Student: How does a small helical binder grip a surface where greasy side chains lie among charged arginines and exposed backbone groups? The target is the crossover junction endodeoxyribonuclease RuvC from Thermospira aquatica.

Target sequence: MMGIDPGLERLGYAVIEMEKNLYRVHGYGLVSTRQEDSVPLRLKTIYDDVRQLVEKYSPERILMEQLVFARNVTTAMVVSEVRGVVMLLAAQLSLPLEEIAPSQLKRAICGNGRATKSQIQRSVQRFLGLAEVPKPDDVADALALAMIGAMRR

Starting minibinder: NRMALAYLQNSQKVFLREAEKLSDEEAEKLFDEMFKAHDKMVEIVKKDPELAKKILEEVQKLAQ

Predicted complex (target, then binder):
Amino acid sequence: MMGIDPGLERLGYAVIEMEKNLYRVHGYGLVSTRQEDSVPLRLKTIYDDVRQLVEKYSPERILMEQLVFARNVTTAMVVSEVRGVVMLLAAQLSLPLEEIAPSQLKRAICGNGRATKSQIQRSVQRFLGLAEVPKPDDVADALALAMIGAMRR
Amino acid sequence: NRMALAYLQNSQKVFLREAEKLSDEEAEKLFDEMFKAHDKMVEIVKKDPELAKKILEEVQKLAQ
Repeated sequence: MMGIDPGLERLGYAVIEMEKNLYRVHGYGLVSTRQEDSVPLRLKTIYDDVRQLVEKYSPERILMEQLVFARNVTTAMVVSEVRGVVMLLAAQLSLPLEEIAPSQLKRAICGNGRATKSQIQRSVQRFLGLAEVPKPDDVADALALAMIGAMRR
Repeated sequence: NRMALAYLQNSQKVFLREAEKLSDEEAEKLFDEMFKAHDKMVEIVKKDPELAKKILEEVQKLAQ
């Protein structure tokens, strides 16, 4: 299962498998772009890098968080563009892509829909046996998505 | 510590099943207790590994 936390400057990814109620982390990290590059070039970089990650890890599915009413319209527009690139890639590869609501993510990780972001990230750290909460937040959020994808299998 | 981690990971499945029946407040309290139990399991693994193994086997049965 691959979790993706989309962003134009930084896109978080994580690949996790569930094996006999145990999480196996195959990999995680960032896809980065430069603010100096044009938006079309940054989107192409994201497409190319995510395609290579899918080829490397051969995930059964991609999970992303649903985009809901955003506090910052500019950020929401940029995130939507990146989400579109990932969705197109998934369609081209016939790779299932699932979206999860923010409250569903919270309930799946913490058992209640009102968990804070920091509670979710600390929970991810503990459940995966990590020494620290993963940084930056984009990676931690991608790990949370990949965990949910592995559990729901 | 692999055994304590496996205990926590199996406990998560049991917790989520029980949390479906609980209010958000009750679920949050049970969630905190799960992590306290994990902390205790870390100590048990160090002091009495055979007891820790039996405890892990019990939670594995519950997680099924």

Tutor: It has to cover nonpolar surface while compensating polar groups for the water they lose. All structures and binding outcomes here are computer predictions, not measurements. Each round mutates the best binder so far, the parent sequence.

Student: We begin with Gln9Leu. On the binder's first helix, Gln9 lies against target Leu22 and Tyr23 and hydrogen-bonds to the Phe127 backbone. What happens?

Tutor: There is a large predicted loss, with no reliable placement of the binder. Leucine's side chain cannot make that hydrogen bond, which may explain it.

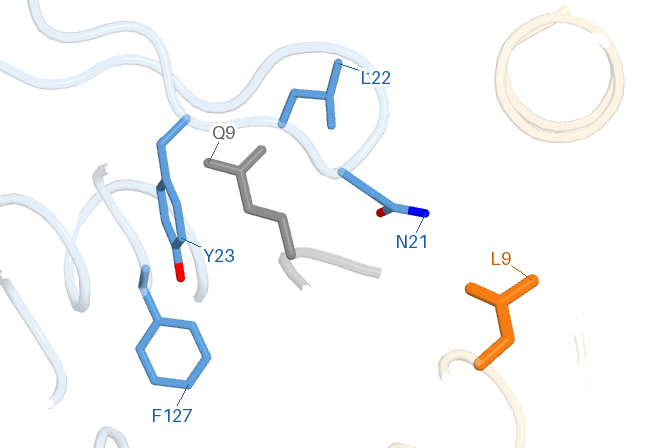
Gln9Leu overlaid on the parent pose near target Leu22, Tyr23 and Phe127, with the old side chain gray, the new one orange and target residues blue. Each close-up shows one of several predicted models, with close polar atoms joined by dashes; some don't hold up in repeat predictions, and the text doesn't count them.

Student: What about Phe31Pro? This second-helix ring touches target Cys110 and Phe127.

Tutor: Predicted binding is sharply reduced, and the docking is uncertain. Proline removes the ring and probably disrupts the helix, since it lacks a backbone NH.

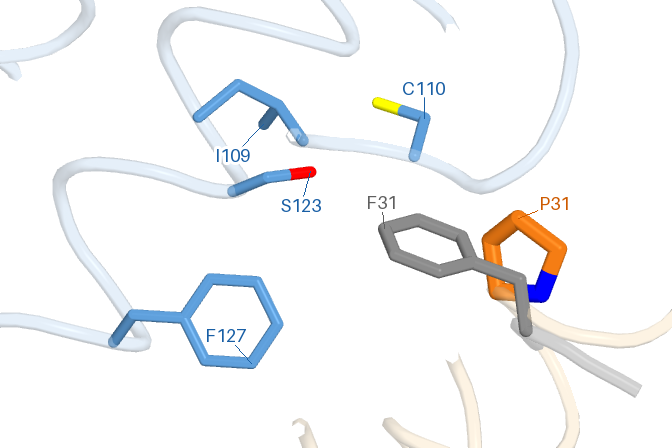
Phe31Pro overlaid on the parent pose near target Cys110 and Phe127.

Student: Asp39Thr changes a second-helix residue that forms a salt bridge with target Arg126. How does it fare?

Tutor: It is predicted to bind much more weakly, without a dependable pose. Neutral threonine cannot supply the charge pairing, a likely cause.

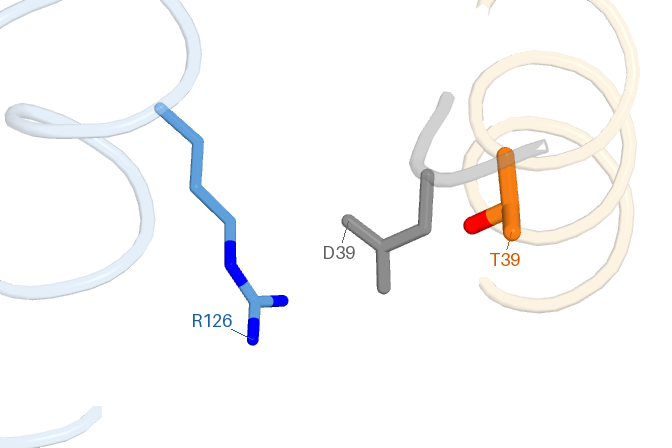
Asp39Thr beside target Arg126.

Student: And Leu16Lys, where the first helix meets target Ala108 and Met151?

Tutor: Predicted binding is essentially unchanged, so leucine stays. Lysine keeps the Met151 contact, plausibly through its hydrocarbon stem, but loses Ala108. Contacts gained and lost elsewhere may balance out.

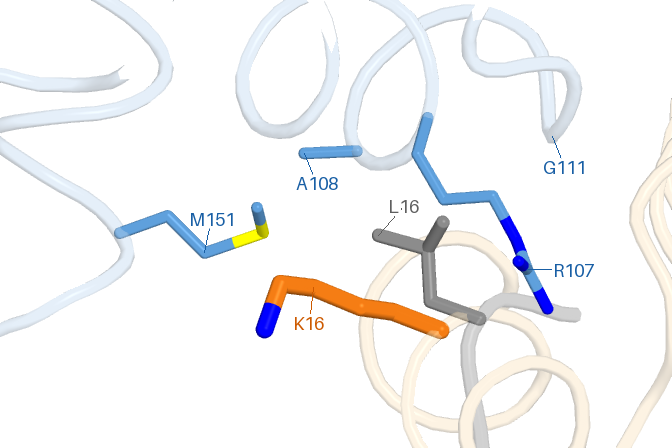
Leu16Lys near target Ala108 and Met151.

Student: Gln9Arg/Phe35Tyr alters both the glutamine bonded to the target backbone and a second-helix ring resting on target Ser123, Arg126 and Phe127. The result?

Tutor: A large predicted loss, leaving no trustworthy arrangement. Arginine may be too long, or tyrosine's hydroxyl awkward to accommodate, but their effects cannot be separated.

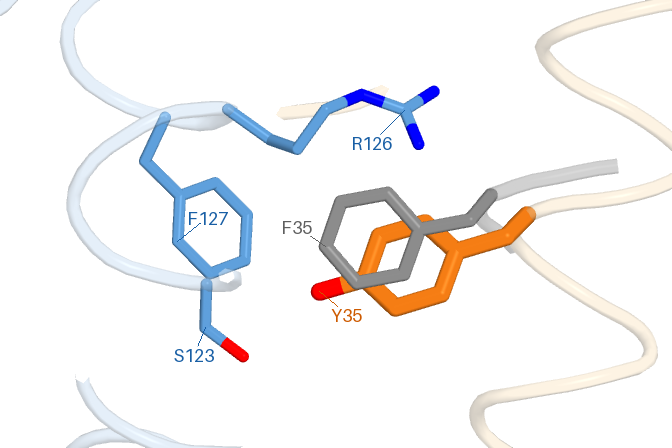
Phe35Tyr overlaid on the parent pose near target Ser123, Arg126 and Phe127.

Student: What does Asp24Trp do? At the start of the second helix, Asp24 pairs with target Arg107 and Arg114 and touches Asn112.

Tutor: Predicted binding falls steeply, and no clear pose emerges. A bulky neutral ring probably suits this positive patch poorly.

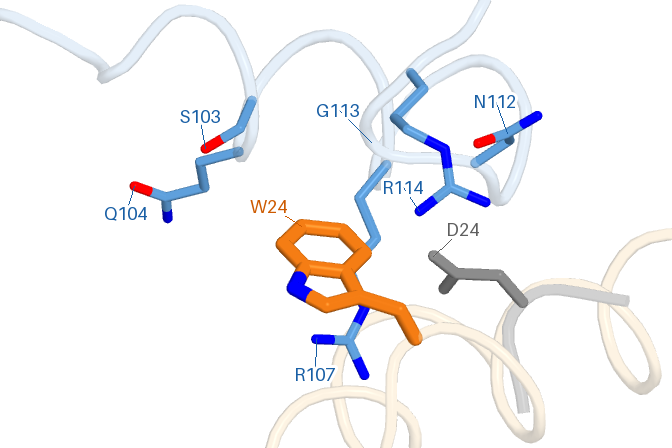
Asp24Trp near target Arg107, Asn112 and Arg114.

Student: Consider Leu8Ser/Ala19Thr, both on the first helix. Leu8 leans on target Arg126 and Phe127, while Ala19 just grazes Gly111.

Tutor: The pair is predicted to bind far more weakly, with its position unresolved. Serine offers less nonpolar surface, and both replacements favor helices less, so either could contribute.

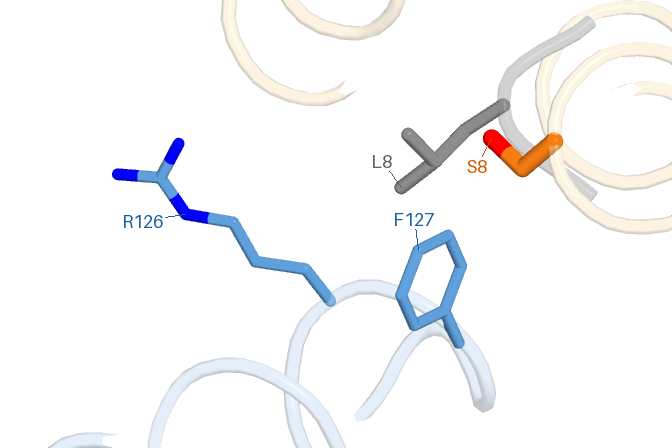
Leu8Ser beside target Arg126 and Phe127.

Student: How about Gln9Glu, at the glutamine bonded to the backbone of target Phe127?

Tutor: Predicted binding is greatly reduced, with no credible docking. Glutamate has glutamine's shape but cannot donate a side-chain hydrogen bond. Together with leucine and arginine, it suggests a need for a neutral donor of this length.

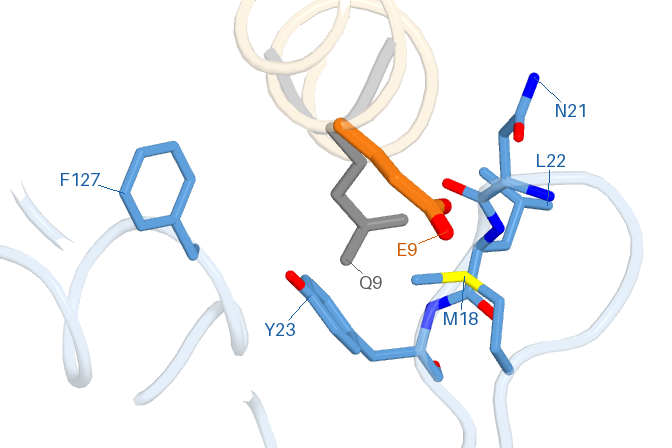
Gln9Glu overlaid on the parent pose near target Leu22, Tyr23 and Phe127.

Student: Phe31His replaces the ring against target Cys110 and Phe127. What follows?

Tutor: A predicted gain, and this becomes the parent sequence. His31 hydrogen-bonds to the backbone of target Ile109 and Cys110 and nestles against both and Gly111. A polar ring probably suits this exposed backbone. Elsewhere, binder Gln9 adds a bond to the target Tyr23 backbone and binder Gln12 and Lys13 reach target Met151, while binder Leu8 and Phe15 lose some packing.

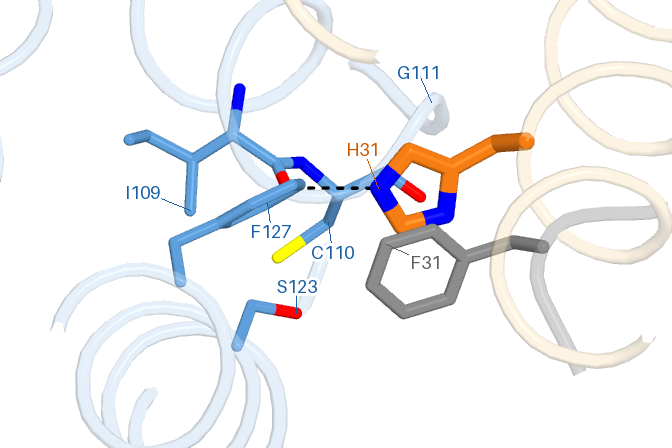
Phe31His near target Ile109, Cys110, Gly111 and Phe127.

Student: And Leu5Gln? Early in the first helix, Leu5 touches target Gly129.

Tutor: Predicted binding is reduced. Glutamine bonds to the backbone of target Arg126 and Phe127, but perhaps that does not repay the cost of stripping water from its amide.

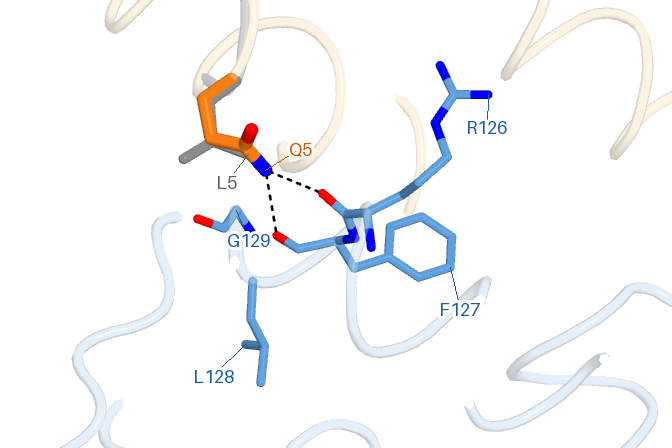
Leu5Gln near target Arg126, Phe127 and Gly129.

Student: What of Val59Ile, on the third helix, where valine has no lasting target contact?

Tutor: Predicted binding stays about level, and valine is retained. Isoleucine also sits away from the target, presumably why the extra carbon matters little.

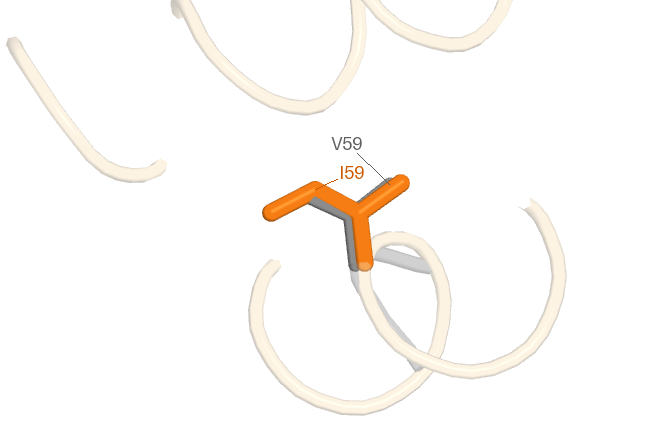
Val59Ile, with no target residue close enough to draw.

Student: Phe35Met changes the ring now resting on target Arg126 and Phe127. How does that go?

Tutor: It is predicted to bind more tightly, so Met35 joins His31 in the parent sequence. Methionine touches the same residues, and binder Leu8 regains contact with target Arg126. A flexible chain may fit more comfortably, though the contacts alone hardly explain the gain.

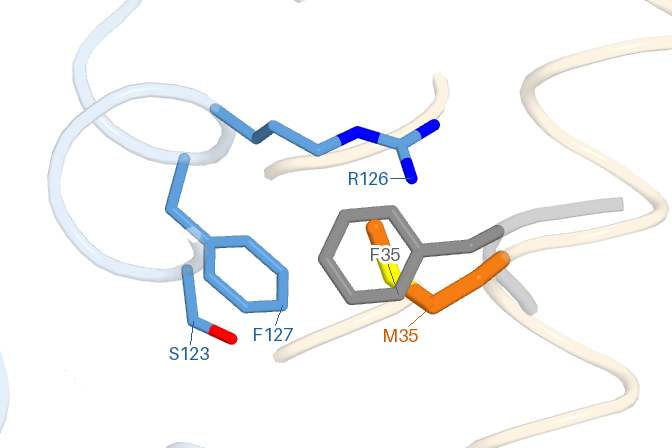
Phe35Met near target Ser123, Arg126 and Phe127.

Student: And Gln12Asn? This first-helix glutamine hydrogen-bonds to target Tyr23 and lies against it, Phe127 and Met151.

Tutor: The predicted loss is large. Asparagine keeps the hydrogen bond and the other neighbors but no longer packs against Tyr23. Being one carbon shorter, it probably fills the space less well.

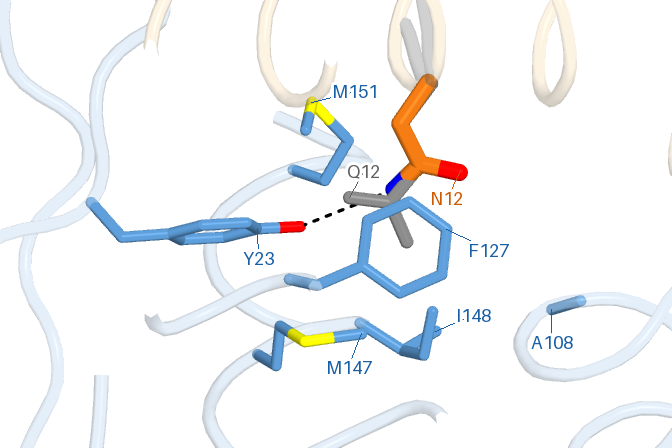
Gln12Asn near target Tyr23, Phe127 and Met151.

Student: Take Lys13Arg/Ala19Gly. On the first helix, Lys13 bonds to target Asn21 and touches Met151, while the binder's Ala19 backbone bonds to target Arg107.

Tutor: Predicted binding drops heavily, and the placement becomes doubtful. Glycine may loosen the helix, or arginine's broad tip may fit badly. This round cannot tell which.

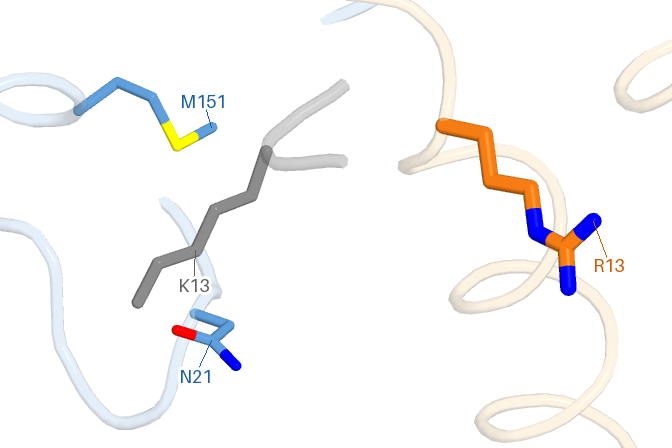
Lys13Arg overlaid on the parent pose near target Asn21 and Met151.

Student: What about Phe15Tyr/Glu28Gln? First-helix Phe15 only brushes target Arg107, Ala108 and Gly111. Second-helix Glu28 touches target Asn112 and shares a backbone-to-backbone hydrogen bond with Gly111.

Tutor: Predicted binding is improved, and both mutations enter the parent sequence. Tyr15 bonds to the target Arg107 backbone and rests on Ala108, while Gln28 trades the old contacts for packing against target Gly111. The new hydroxyl may anchor the ring, but neither mutation can be credited alone.

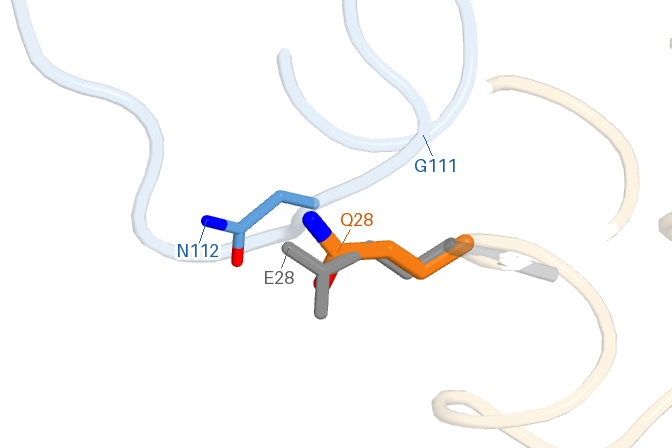
Glu28Gln beside target Gly111 and Asn112.

Student: How does Gln9Leu fare in this parent sequence? Gln9 still touches target Leu22 and Tyr23, and bonds to the backbones of Tyr23 and Phe127.

Tutor: It is predicted to bind far more weakly, again without a settled pose. The accumulated changes apparently cannot make up for those bonds.

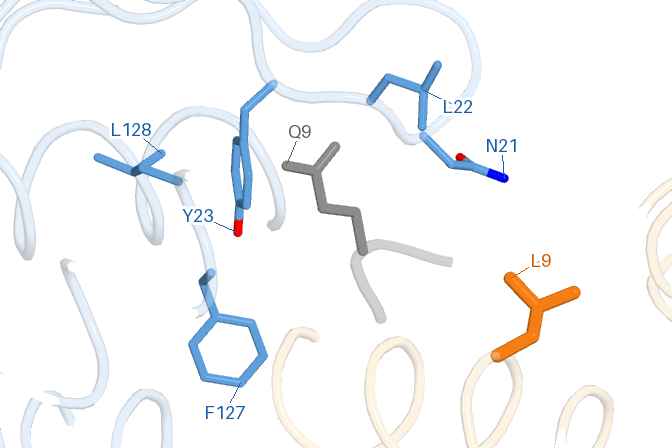
Gln9Leu overlaid on the parent pose near target Leu22, Tyr23 and Phe127.

Student: And Leu5Gln, with Leu5 now against target Leu128 and Gly129?

Tutor: This time the predicted loss is large. Glutamine again bonds to the backbone of target Arg126 and Phe127, which suggests leucine's nonpolar packing is worth more here than added hydrogen bonds.

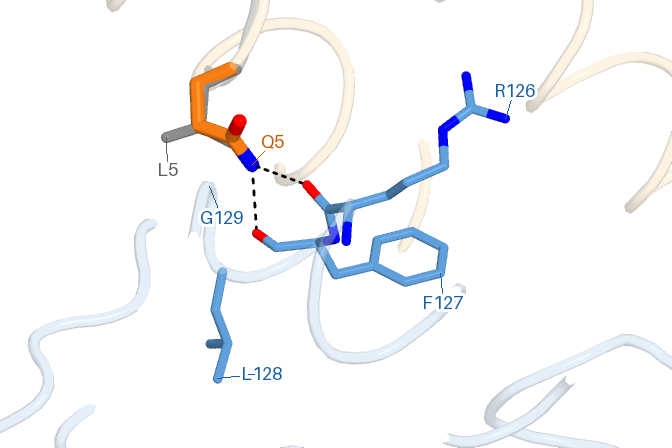
Leu5Gln near target Arg126, Phe127, Leu128 and Gly129.

Student: Lys13Leu replaces the lysine that bonds to target Asn21 and lies along it and Met151. What happens?

Tutor: Predicted binding is strongly reduced. Leucine touches both residues but loses the hydrogen bond, so lysine's charged tip probably matters.

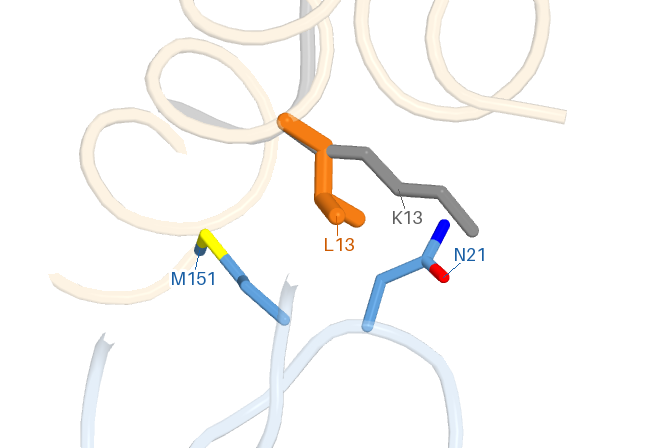
Lys13Leu beside target Asn21 and Met151.

Student: What does Leu5Gln/Gln9Leu give? It swaps the leucine on target Leu128 and Gly129 with the glutamine bonded to the Tyr23 and Phe127 backbones.

Tutor: A large predicted loss. Gln5 bonds to the backbone of target Arg126 and Phe127 and touches Leu22, while Leu9 sits against target Asn21, Leu22 and Tyr23. Binder Asn10 loses its bond to target Asn21. The composition is identical, so the placement of polar and nonpolar groups seems decisive.

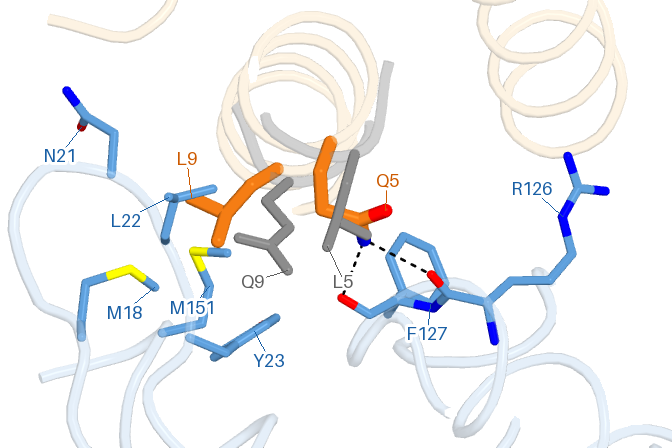
Leu5Gln/Gln9Leu near target Asn21, Leu22, Tyr23, Arg126 and Phe127.

Student: Which design comes out best overall?

Tutor: The one carrying Phe15Tyr/Glu28Gln/Phe31His/Phe35Met. It is predicted to bind much more tightly than the start, with a confidently modelled interface.

Final sequence: NRMALAYLQNSQKVYLREAEKLSDEEAQKLHDEMMKAHDKMVEIVKKDPELAKKILEEVQKLAQ

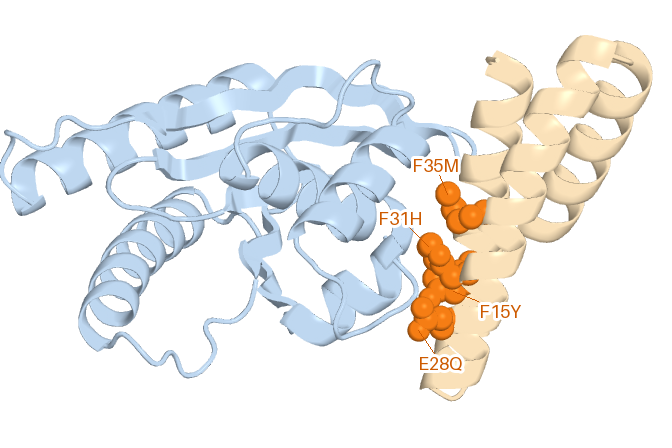
The final complex, with the target pale blue, the binder pale orange and side chains that differ from the start as orange spheres.

Student: So what does this target want from a binder?

Tutor: The predictions favor nonpolar packing around target Phe127 and its neighbors, from binder Leu5, Leu8, Met34 and Met35. They also favor well-placed polar groups: Gln9 and His31 against exposed target backbone, Gln12 reaching target Tyr23, and Lys13 meeting target Asn21. Binder Tyr15 and Gln28 are favored as a pair, and Asp24 and Asp39 supply negative charge opposite target Arg107 and Arg126.

On the binder, the predictions argue against removing those acids, putting proline in the second helix, shortening Gln12, replacing Gln9, or using leucine at position 13. They also disfavor glutamine at position 5, where new hydrogen bonds appear a poor trade for a well-seated leucine.